# Mutating a nanobody against a DUF6957 protein

The target is a DUF6957 domain-containing protein from Gammaproteobacteria. Its binding site spans helices, strands and loops, including the end of the chain shown.

Target sequence: MNIEEFLDQTDRVFNDEGIPCDFGCSQHSIPTMIEYVKNNLSPYPYTVVSGWKWIDIDVSKEIKEDLKKYGFKPCALFARKVIDAERMRRFNSVRTTLLQGFHNNCIFLTQNTAYILCGPGKRVSINSRVFSSLMG

Starting nanobody: QVQLQESGGGLVQPGGSLRLSCAASGSIFIYFYMGWYRQAPGKQREQVATIDIFGYTEYADSVKGRFTISRDNAKNTVYLQMNSLKPEDTAVYYCNARNTRDNGRRTDSWGQGTQVTVSS

This is the structural model for those sequences.
């Protein structure tokens, strides 16, 4: 991957572009979704986000099957705004780790947090090497 | 609490080979990065090789072509195959496992180290 392709895909994560994505819940549903997390996904803390982008990570079939064996999907989330969070956060935006589960069309569960997706979002695809660089 | 246990160190002649292993026990996490670092007497700890969950590797220039890092996610284990060993490779080798969290926050776990001695 050349530097131009790398920078383009990095920009793809953080800009406003992408394919419209119909996941997410209404603001009225947020209390119900928080209750769901507390009752069904304990002990994961919840974080409610908006302006979110679903990131598909392009991996080989072999890597996809390996991730699946351990309960991960090659997907992550970027969200521009944290609306509400069970734990104190230093930043208004979030960049997540890999998806473990997706519930009720709006709960993006990672190894660390249950992210409740408020409102509509967008969806993009990036190369796994680009994603790895964003993880540090 | 994660426990990292290195094995496979020892004394070897120049040009020889060793294979280091490091297993993470007591963890339910799959680590995004695992790696090997080394520290020679009187020197700072330096990165030798890292590998991410997708299999992408990075090597220090001094070991490229001689060392190969690999991982077994099912066993939560990382390996370092060290070929064409030189006296300059003499160091304590430390295993690292990095739990990467949201916004790139990181928690590193370290093993106790295993001695590698390359003696002419």
């Amino acid at each position: 991957m050349n530097i131009e392709e790398f920078l383009d895909q990095t920009d793809r994560v953080f800009n406003d572009e992408g394919i419209p994505c119909d996941f997410g819940c209404s603001q009225h549903s947020i209390p119900t979704m928080i209750e769901y997390v507390k009752n069904n996904l304990s002990p994961y803390p919840y974080t409610v986000v908006s302006g979110w982008k679903w990131i598909d990570i392009d991996v080989s079939k072999e890597i996809k099957e390996d991730l699946k064996k351990y309960g991960f999907k090659p997907c992550a989330l970027f969200a521009r705004k944290v609306i509400d969070a069970e734990r104190m956060r230093r930043f208004n935006s979030v960049r997540t780790t890999l998806l473990q589960g997706f519930h009720n069309n709006c709960i993006f569960l990672t190894q660390n947090t249950a992210y409740i997706l408020c409102g509509p979002g967008k969806r993009v695809s990036i190369n796994s090497r680009v994603f790895s660089s964003l993880m540090g | 609490q994660v426990q990292l246990q290195e094995s496979g160190g020892g004394l070897v002649q120049p040009g020889g080979s060793l294979r280091l292993s490091c297993a993470a026990s007591g963890s339910i996490f799959i680590y995004f990065y695992m790696g090997w670092y080394r520290q020679a007497p009187g020197k700072q700890r330096e990165q030798v090789a890292t590998i991410d969950i997708f299999g992408y590797t990075e090597y220090a220039d001094s070991v490229k072509g001689r060392f190969t890092i690999s991982r077994d996610n099912a066993k939560n284990t990382v390996y370092l195959q060290m070929n064409s060993l030189k006296p300059e490779d003499t160091a304590v080798y430390y295993c690292n496992a990095r739990n990467t969290r949201d916004n790139g926050r990181r928690t590193d776990s370290w093993g106790q180290g295993t001695q590698v001695t390359v003696s002419s």

All structures and binding effects here are computed, not measured. Residues are numbered sequentially along each chain, without an antibody numbering scheme. Each trial mutates the best design so far, called the reference.

## Trial 1: D52L and T100I

Binder D52, in CDR2, hydrogen-bonds to target S132, while T100, in CDR3, rests against target M135. Swapped into the reference, these mutations impair predicted binding and are dropped.

I100 still meets target M135, but L52 only grazes target S132, and binder D102 loses its salt bridge to target R89. Leucine's inability to replace aspartate's hydrogen bond may contribute.

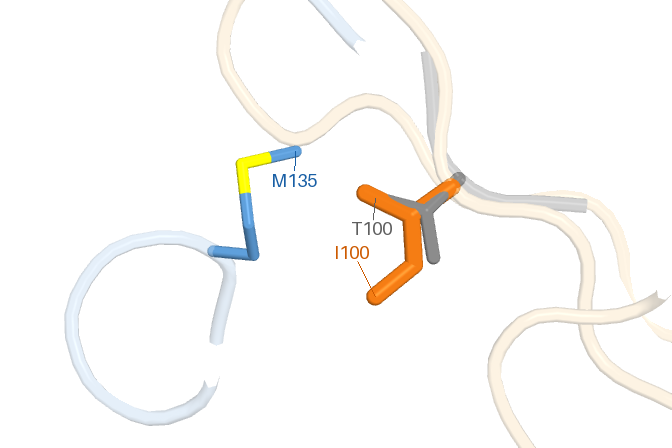
T100I beside target M135, with the old side chain gray, the new one orange and the target blue. Only one of the repeated predictions is pictured each time, with dashes for its possible hydrogen bonds; the text follows the consensus of the predictions, so the two can differ.

## Trial 2: T100N and N103R

In CDR3, T100 touches target M135, and N103 contacts target V94 and hydrogen-bonds to target S93 and R95. I'd call this pair a predicted loser for binding, so the reference stays.

N100 bonds to the backbone of target G136. R103 keeps a backbone pairing with target R95 but loses the other hydrogen bonds and lies against target R89. Lost bonds or neighboring positive charges could be responsible.

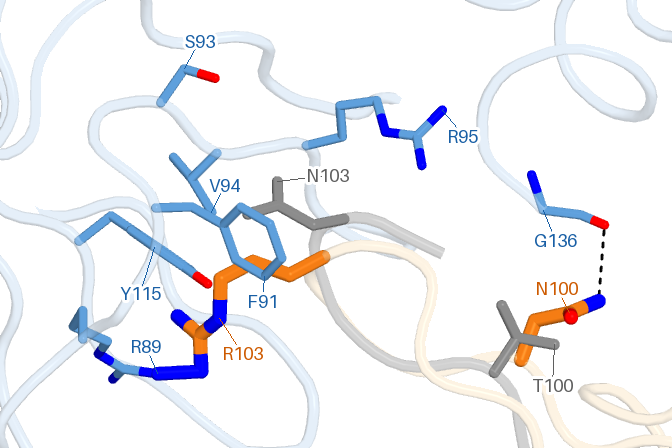
N103R and T100N with target R89, S93, V94, R95 and G136.

## Trial 3: I30P and Y56D

I30, in CDR1, touches target F72 and bonds through its backbone to target Q111. Y56, in CDR2, hydrogen-bonds to target S128 and leans on target R129. This variant is a stronger predicted binder and becomes the reference.

D56 keeps both partners. P30 makes little contact, but binder F29 moves from target Q111 onto L67, Y70 and F72. Either that hydrophobic packing or an acid near target R129 might explain the gain.

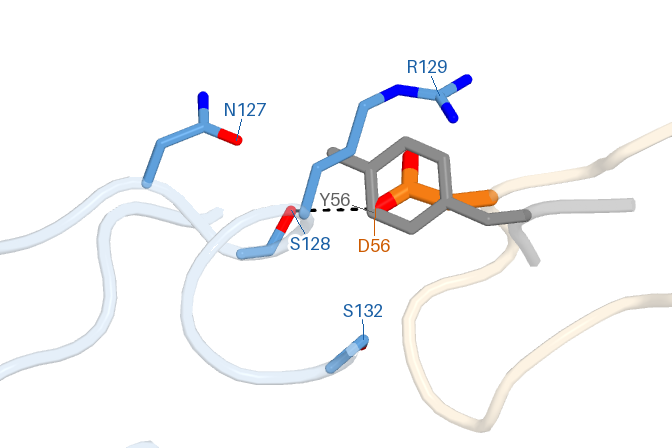
Y56D with target S128, R129 and S132.

## Trial 4: F29P, Y33S and R101Y

In CDR1, F29 contacts target L67, Y70 and F72, while Y33 touches target G136 and bonds to the backbone of target S132. R101, in CDR3, skims target T97, N112 and M135. Under these mutations, predicted affinity holds roughly steady, and the reference stays.

P29 and S33 lose steady contact, Y101 remains peripheral, and binder P30 reaches target Y70. The contacts do not explain why the losses cost so little.

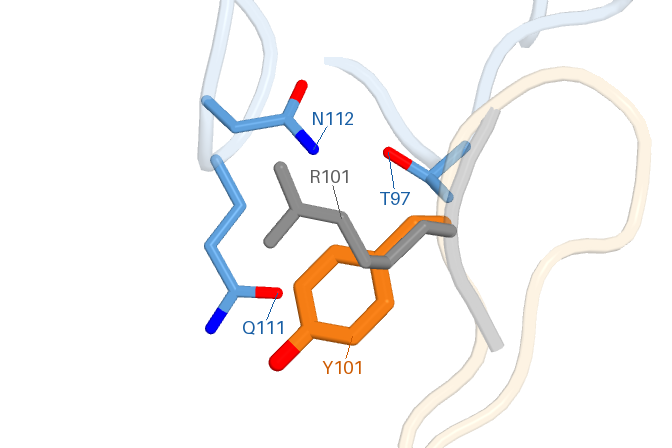
R101Y with target T97, Q111 and N112.

## Trial 5: D52I

Binder D52, the hydrogen-bond partner of target S132, now changes alone. In modelled binding, D52I makes the nanobody inferior to the reference, and it is discarded.

I52 only brushes target S128 and S132, and binder F29 leaves target L67. This suggests that the serine needs a polar partner, which isoleucine cannot provide.

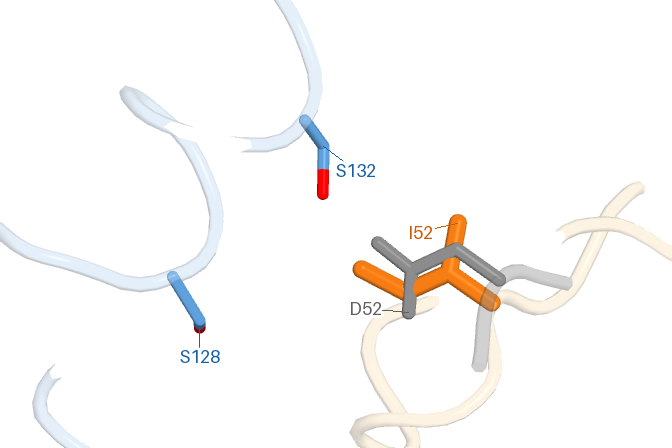
D52I with target S128 and S132.

## Trial 6: E58D, D102Y and R105L

E58, in CDR2, forms a salt bridge with target R129. In CDR3, D102 hydrogen-bonds to target Y115 and the T97 backbone, while binder R105 has no stable partner. The binder bearing these mutations is expected to stick worse than the reference, which stays.

The shorter D58 loses the salt bridge, bulky Y102 loses the hydrogen bonds, and L105 remains unengaged. Either polar loss could account for the decline.

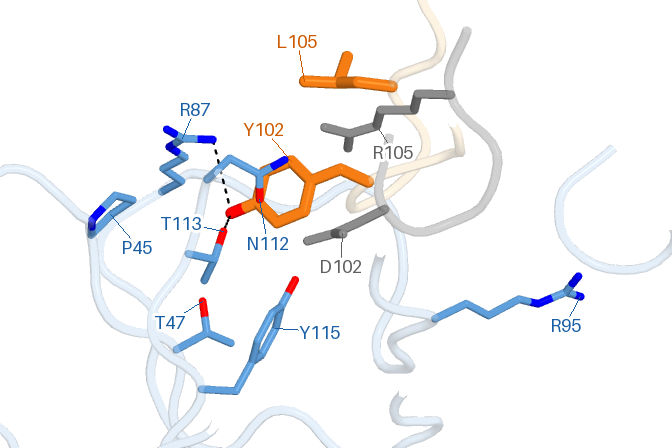
D102Y and R105L with target R95, N112 and Y115.

## Trial 7: F32S, D102N and G104Y

F32, in CDR1, nestles against target F131, S132 and M135. In CDR3, D102 bonds to target T97 and Y115, and G104 skims target R95 and M135. Introduced into the reference, these mutations severely impair predicted binding and are dropped.

S32 loses its hold, although N102 bonds to target T113 and Y115, and Y104 meets target R95. Removing an aromatic ring from a hydrophobic patch is a plausible cause, but the trial does not isolate it.

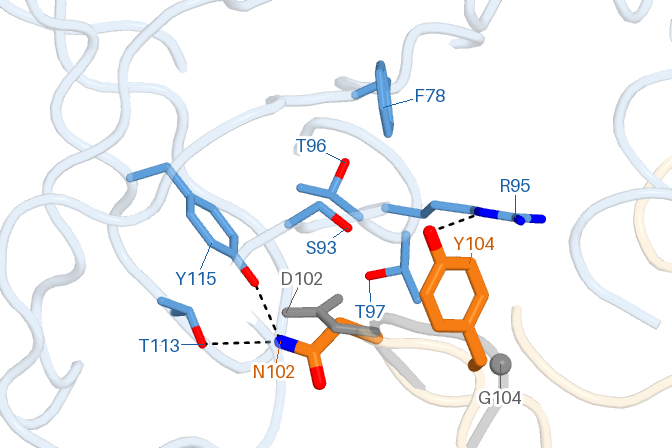
D102N and G104Y with target R95, T97, T113 and Y115.

## Trial 8: D56N

Binder D56 hydrogen-bonds to target S128 and lies against target R129. I'd call D56N a predicted winner for binding, and it joins the reference.

N56 makes the same contacts, so these do not explain the gain. The amide, which can both donate and accept hydrogen bonds, may fit better. A nearby arginine apparently does not require an acid here.

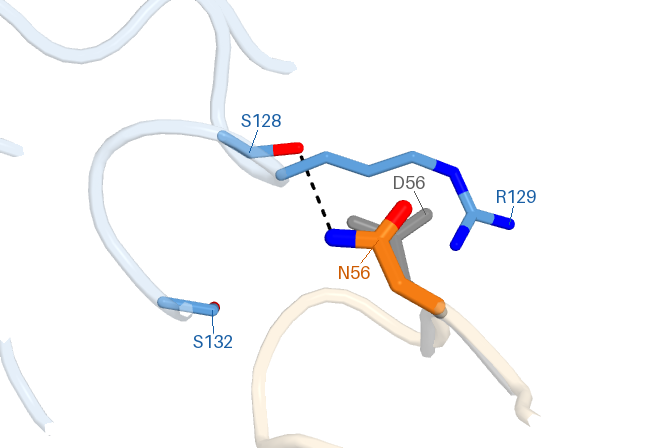
D56N with target S128, R129 and S132.

## Trial 9: R106K

R106, in CDR3, lightly touches target M135 and G136. The R106K variant is essentially no different from the reference in predicted binding and is not adopted.

K106 settles against target G136. Keeping the positive charge while adding this small contact probably changes little.

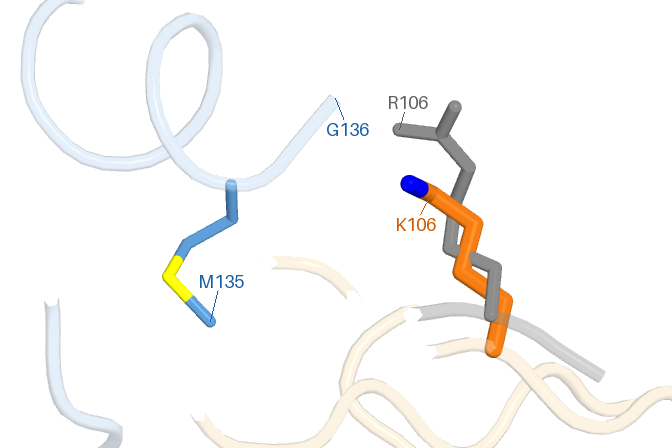
R106K with target M135 and G136.

## Trial 10: F54N and T100I

F54, in CDR2, sits among target I57, V59, L98, S128 and F131, while binder T100 touches target M135. Under this pair, computed affinity goes down sharply, and the reference stays.

N54 retains only target V59 and S128, whereas I100 still meets target M135. The likelier cause is that small, polar asparagine fills a hydrophobic pocket poorly, although T100I is not tested alone.

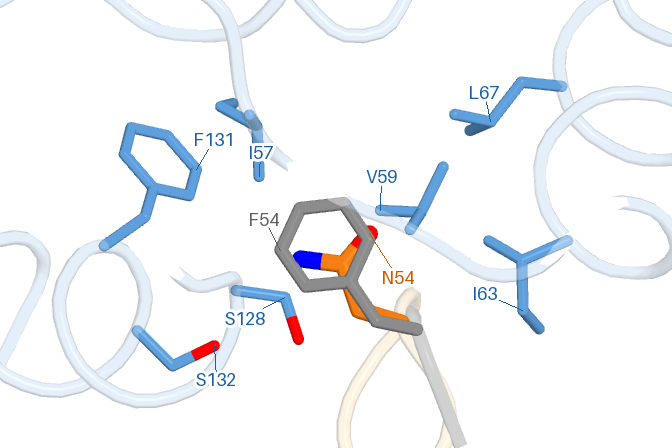
F54N with target I57, V59, S128 and F131.

## Trial 11: T100V, R101Y and R106K

In CDR3, T100 contacts target M135, R101 skims target T97, N112 and M135, and R106 grazes target M135 and G136. In predicted binding, these mutations make the nanobody superior to the reference, and all are carried forward.

V100 keeps target M135, Y101 rests on target Q111, and K106 meets target G136. Binder D102 gains a hydrogen bond to target T110, while framework N73 and A74 lose contacts in the target's D66–Y70 stretch. Since R106K alone is neutral, the benefit probably involves V100, Y101 or the combination.

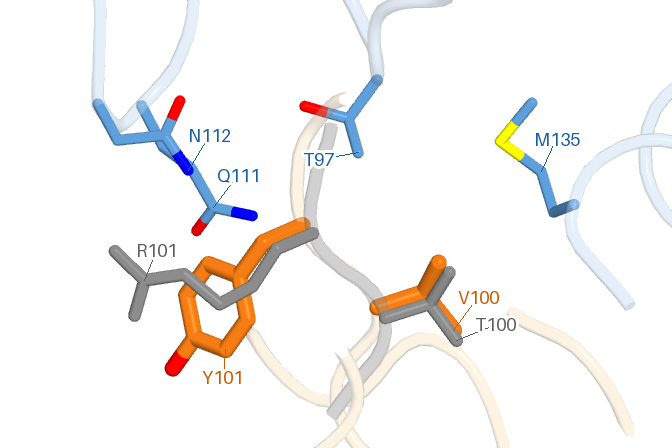
R101Y and T100V with target T97, Q111, N112 and M135.

## Trial 12: F29I

Binder F29 now lies against target D66, L67 and Y70. The binder bearing F29I is expected to stick about as well as the reference, which stays.

I29 keeps only target Y70, and binder N103 gains a bond to the backbone of target S93. As in trial 4, the ring seems dispensable.

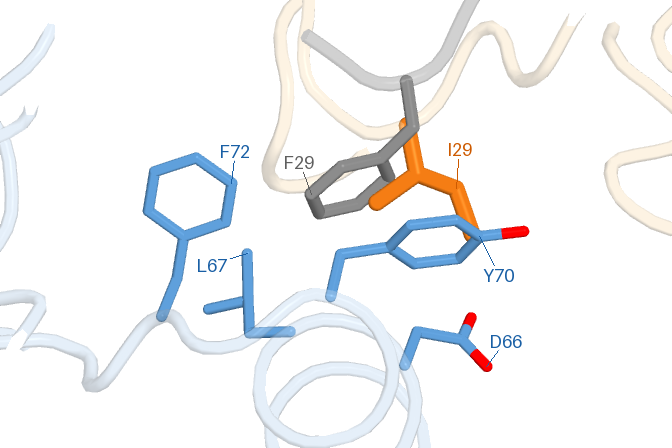
F29I with target D66, L67, Y70 and F72.

## Trial 13: S27E and D52R

S27, in CDR1, grazes target Y70, and binder D52 hydrogen-bonds to target S132. Swapped into the reference, the pair greatly impairs modelled binding and is discarded.

E27 finds no stable partner. R52 presses on target S132 without the hydrogen bond, and binder Y33 loses its own bond to that residue. Arginine's length and opposite charge probably disrupt this spot, though S27E may contribute.

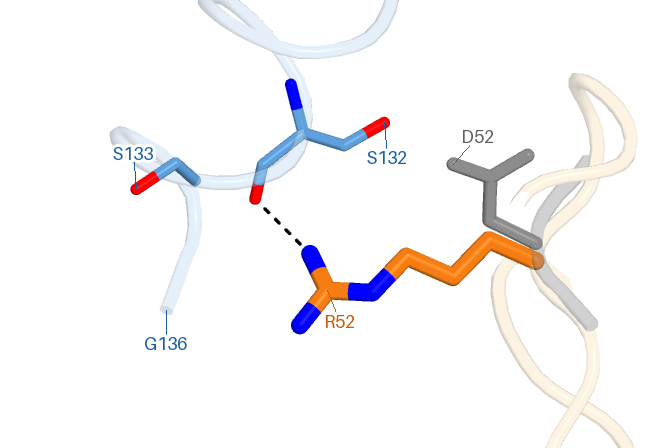
D52R with target S132, S133 and G136.

## Trial 14: N99R

N99, in CDR3, makes only glancing contact with target Q111. I'd call N99R neutral for predicted binding, so the reference stays.

R99 hydrogen-bonds to target Q111, and binder P30 and Y31 gain packing, but binder F32 leaves target F131, S132 and M135. The gains and losses may cancel.

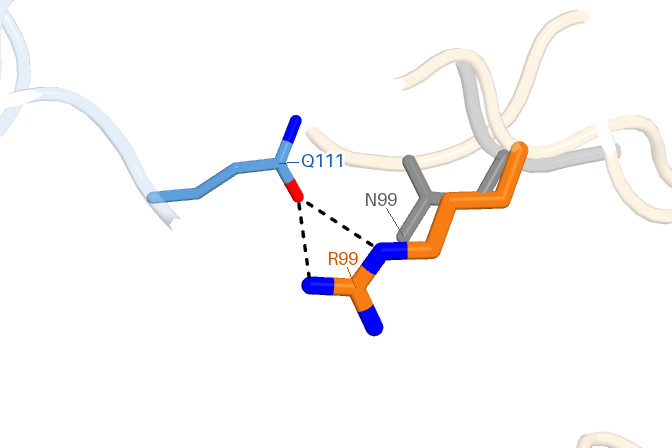
N99R with target Q111.

## Trial 15: Y33F

Binder Y33 hydrogen-bonds to the backbone of target S132. The Y33F variant is computed to bind much like the reference and is not adopted.

Lacking the hydroxyl, F33 instead lies against target S132, M135 and G136. This packing may offset the missing bond.

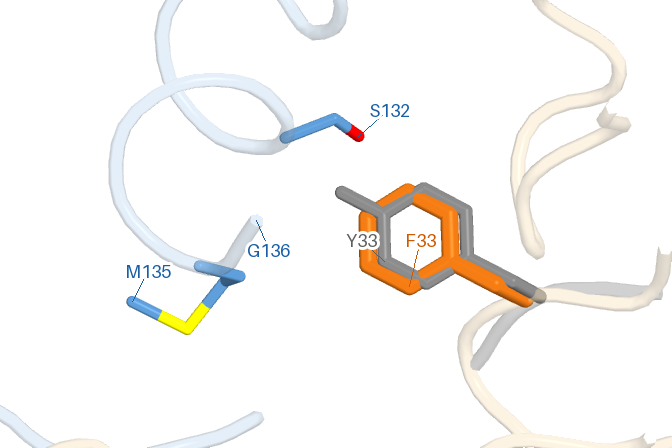
Y33F with target S132, M135 and G136.

## The resulting design

The best design comes from trial 11. It carries I30P, Y56N, T100V, R101Y and R106K, and is predicted to bind far better than the starting nanobody, with a confidently modelled interface.

Final sequence: QVQLQESGGGLVQPGGSLRLSCAASGSIFPYFYMGWYRQAPGKQREQVATIDIFGNTEYADSVKGRFTISRDNAKNTVYLQMNSLKPEDTAVYYCNARNVYDNGRKTDSWGQGTQVTVSS

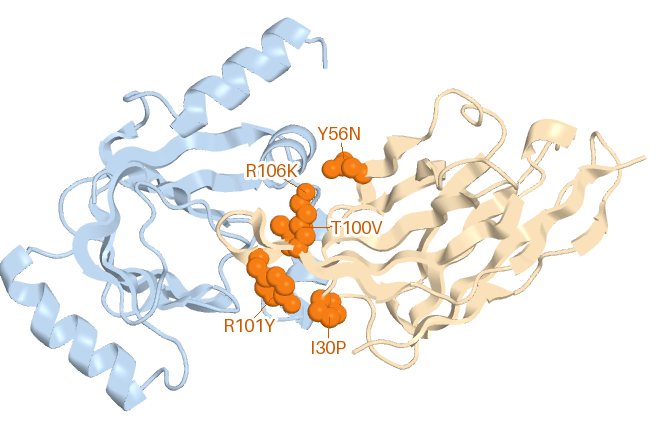
The final complex, with the target pale blue, the binder pale orange and side chains that differ from the start as orange spheres.

## What this target wants

The predictions favor aromatic packing beside well-placed polar groups. Binder F54 fills the pocket around target I57, V59, L98 and F131, while binder F32 covers target F131 and M135. Combinations that put a small polar residue at either position fare far worse.

Among the binder's polar residues, the predictions favor D52 for target S132, and asparagine over aspartate at 56 for target S128. Single mutations support both. Combined mutations also suggest keeping E58 for target R129, D102 for target T97 and Y115, and N103 for the backbone of target R95.

Binder V100, Y101 and K106 are favored as a set, while positions 29, 33 and 99 tolerate the replacements tried. The predictions argue against hydrophobic residues or arginine at binder position 52 and, less certainly, against shortening E58 or putting bulky side chains at 102 and 103.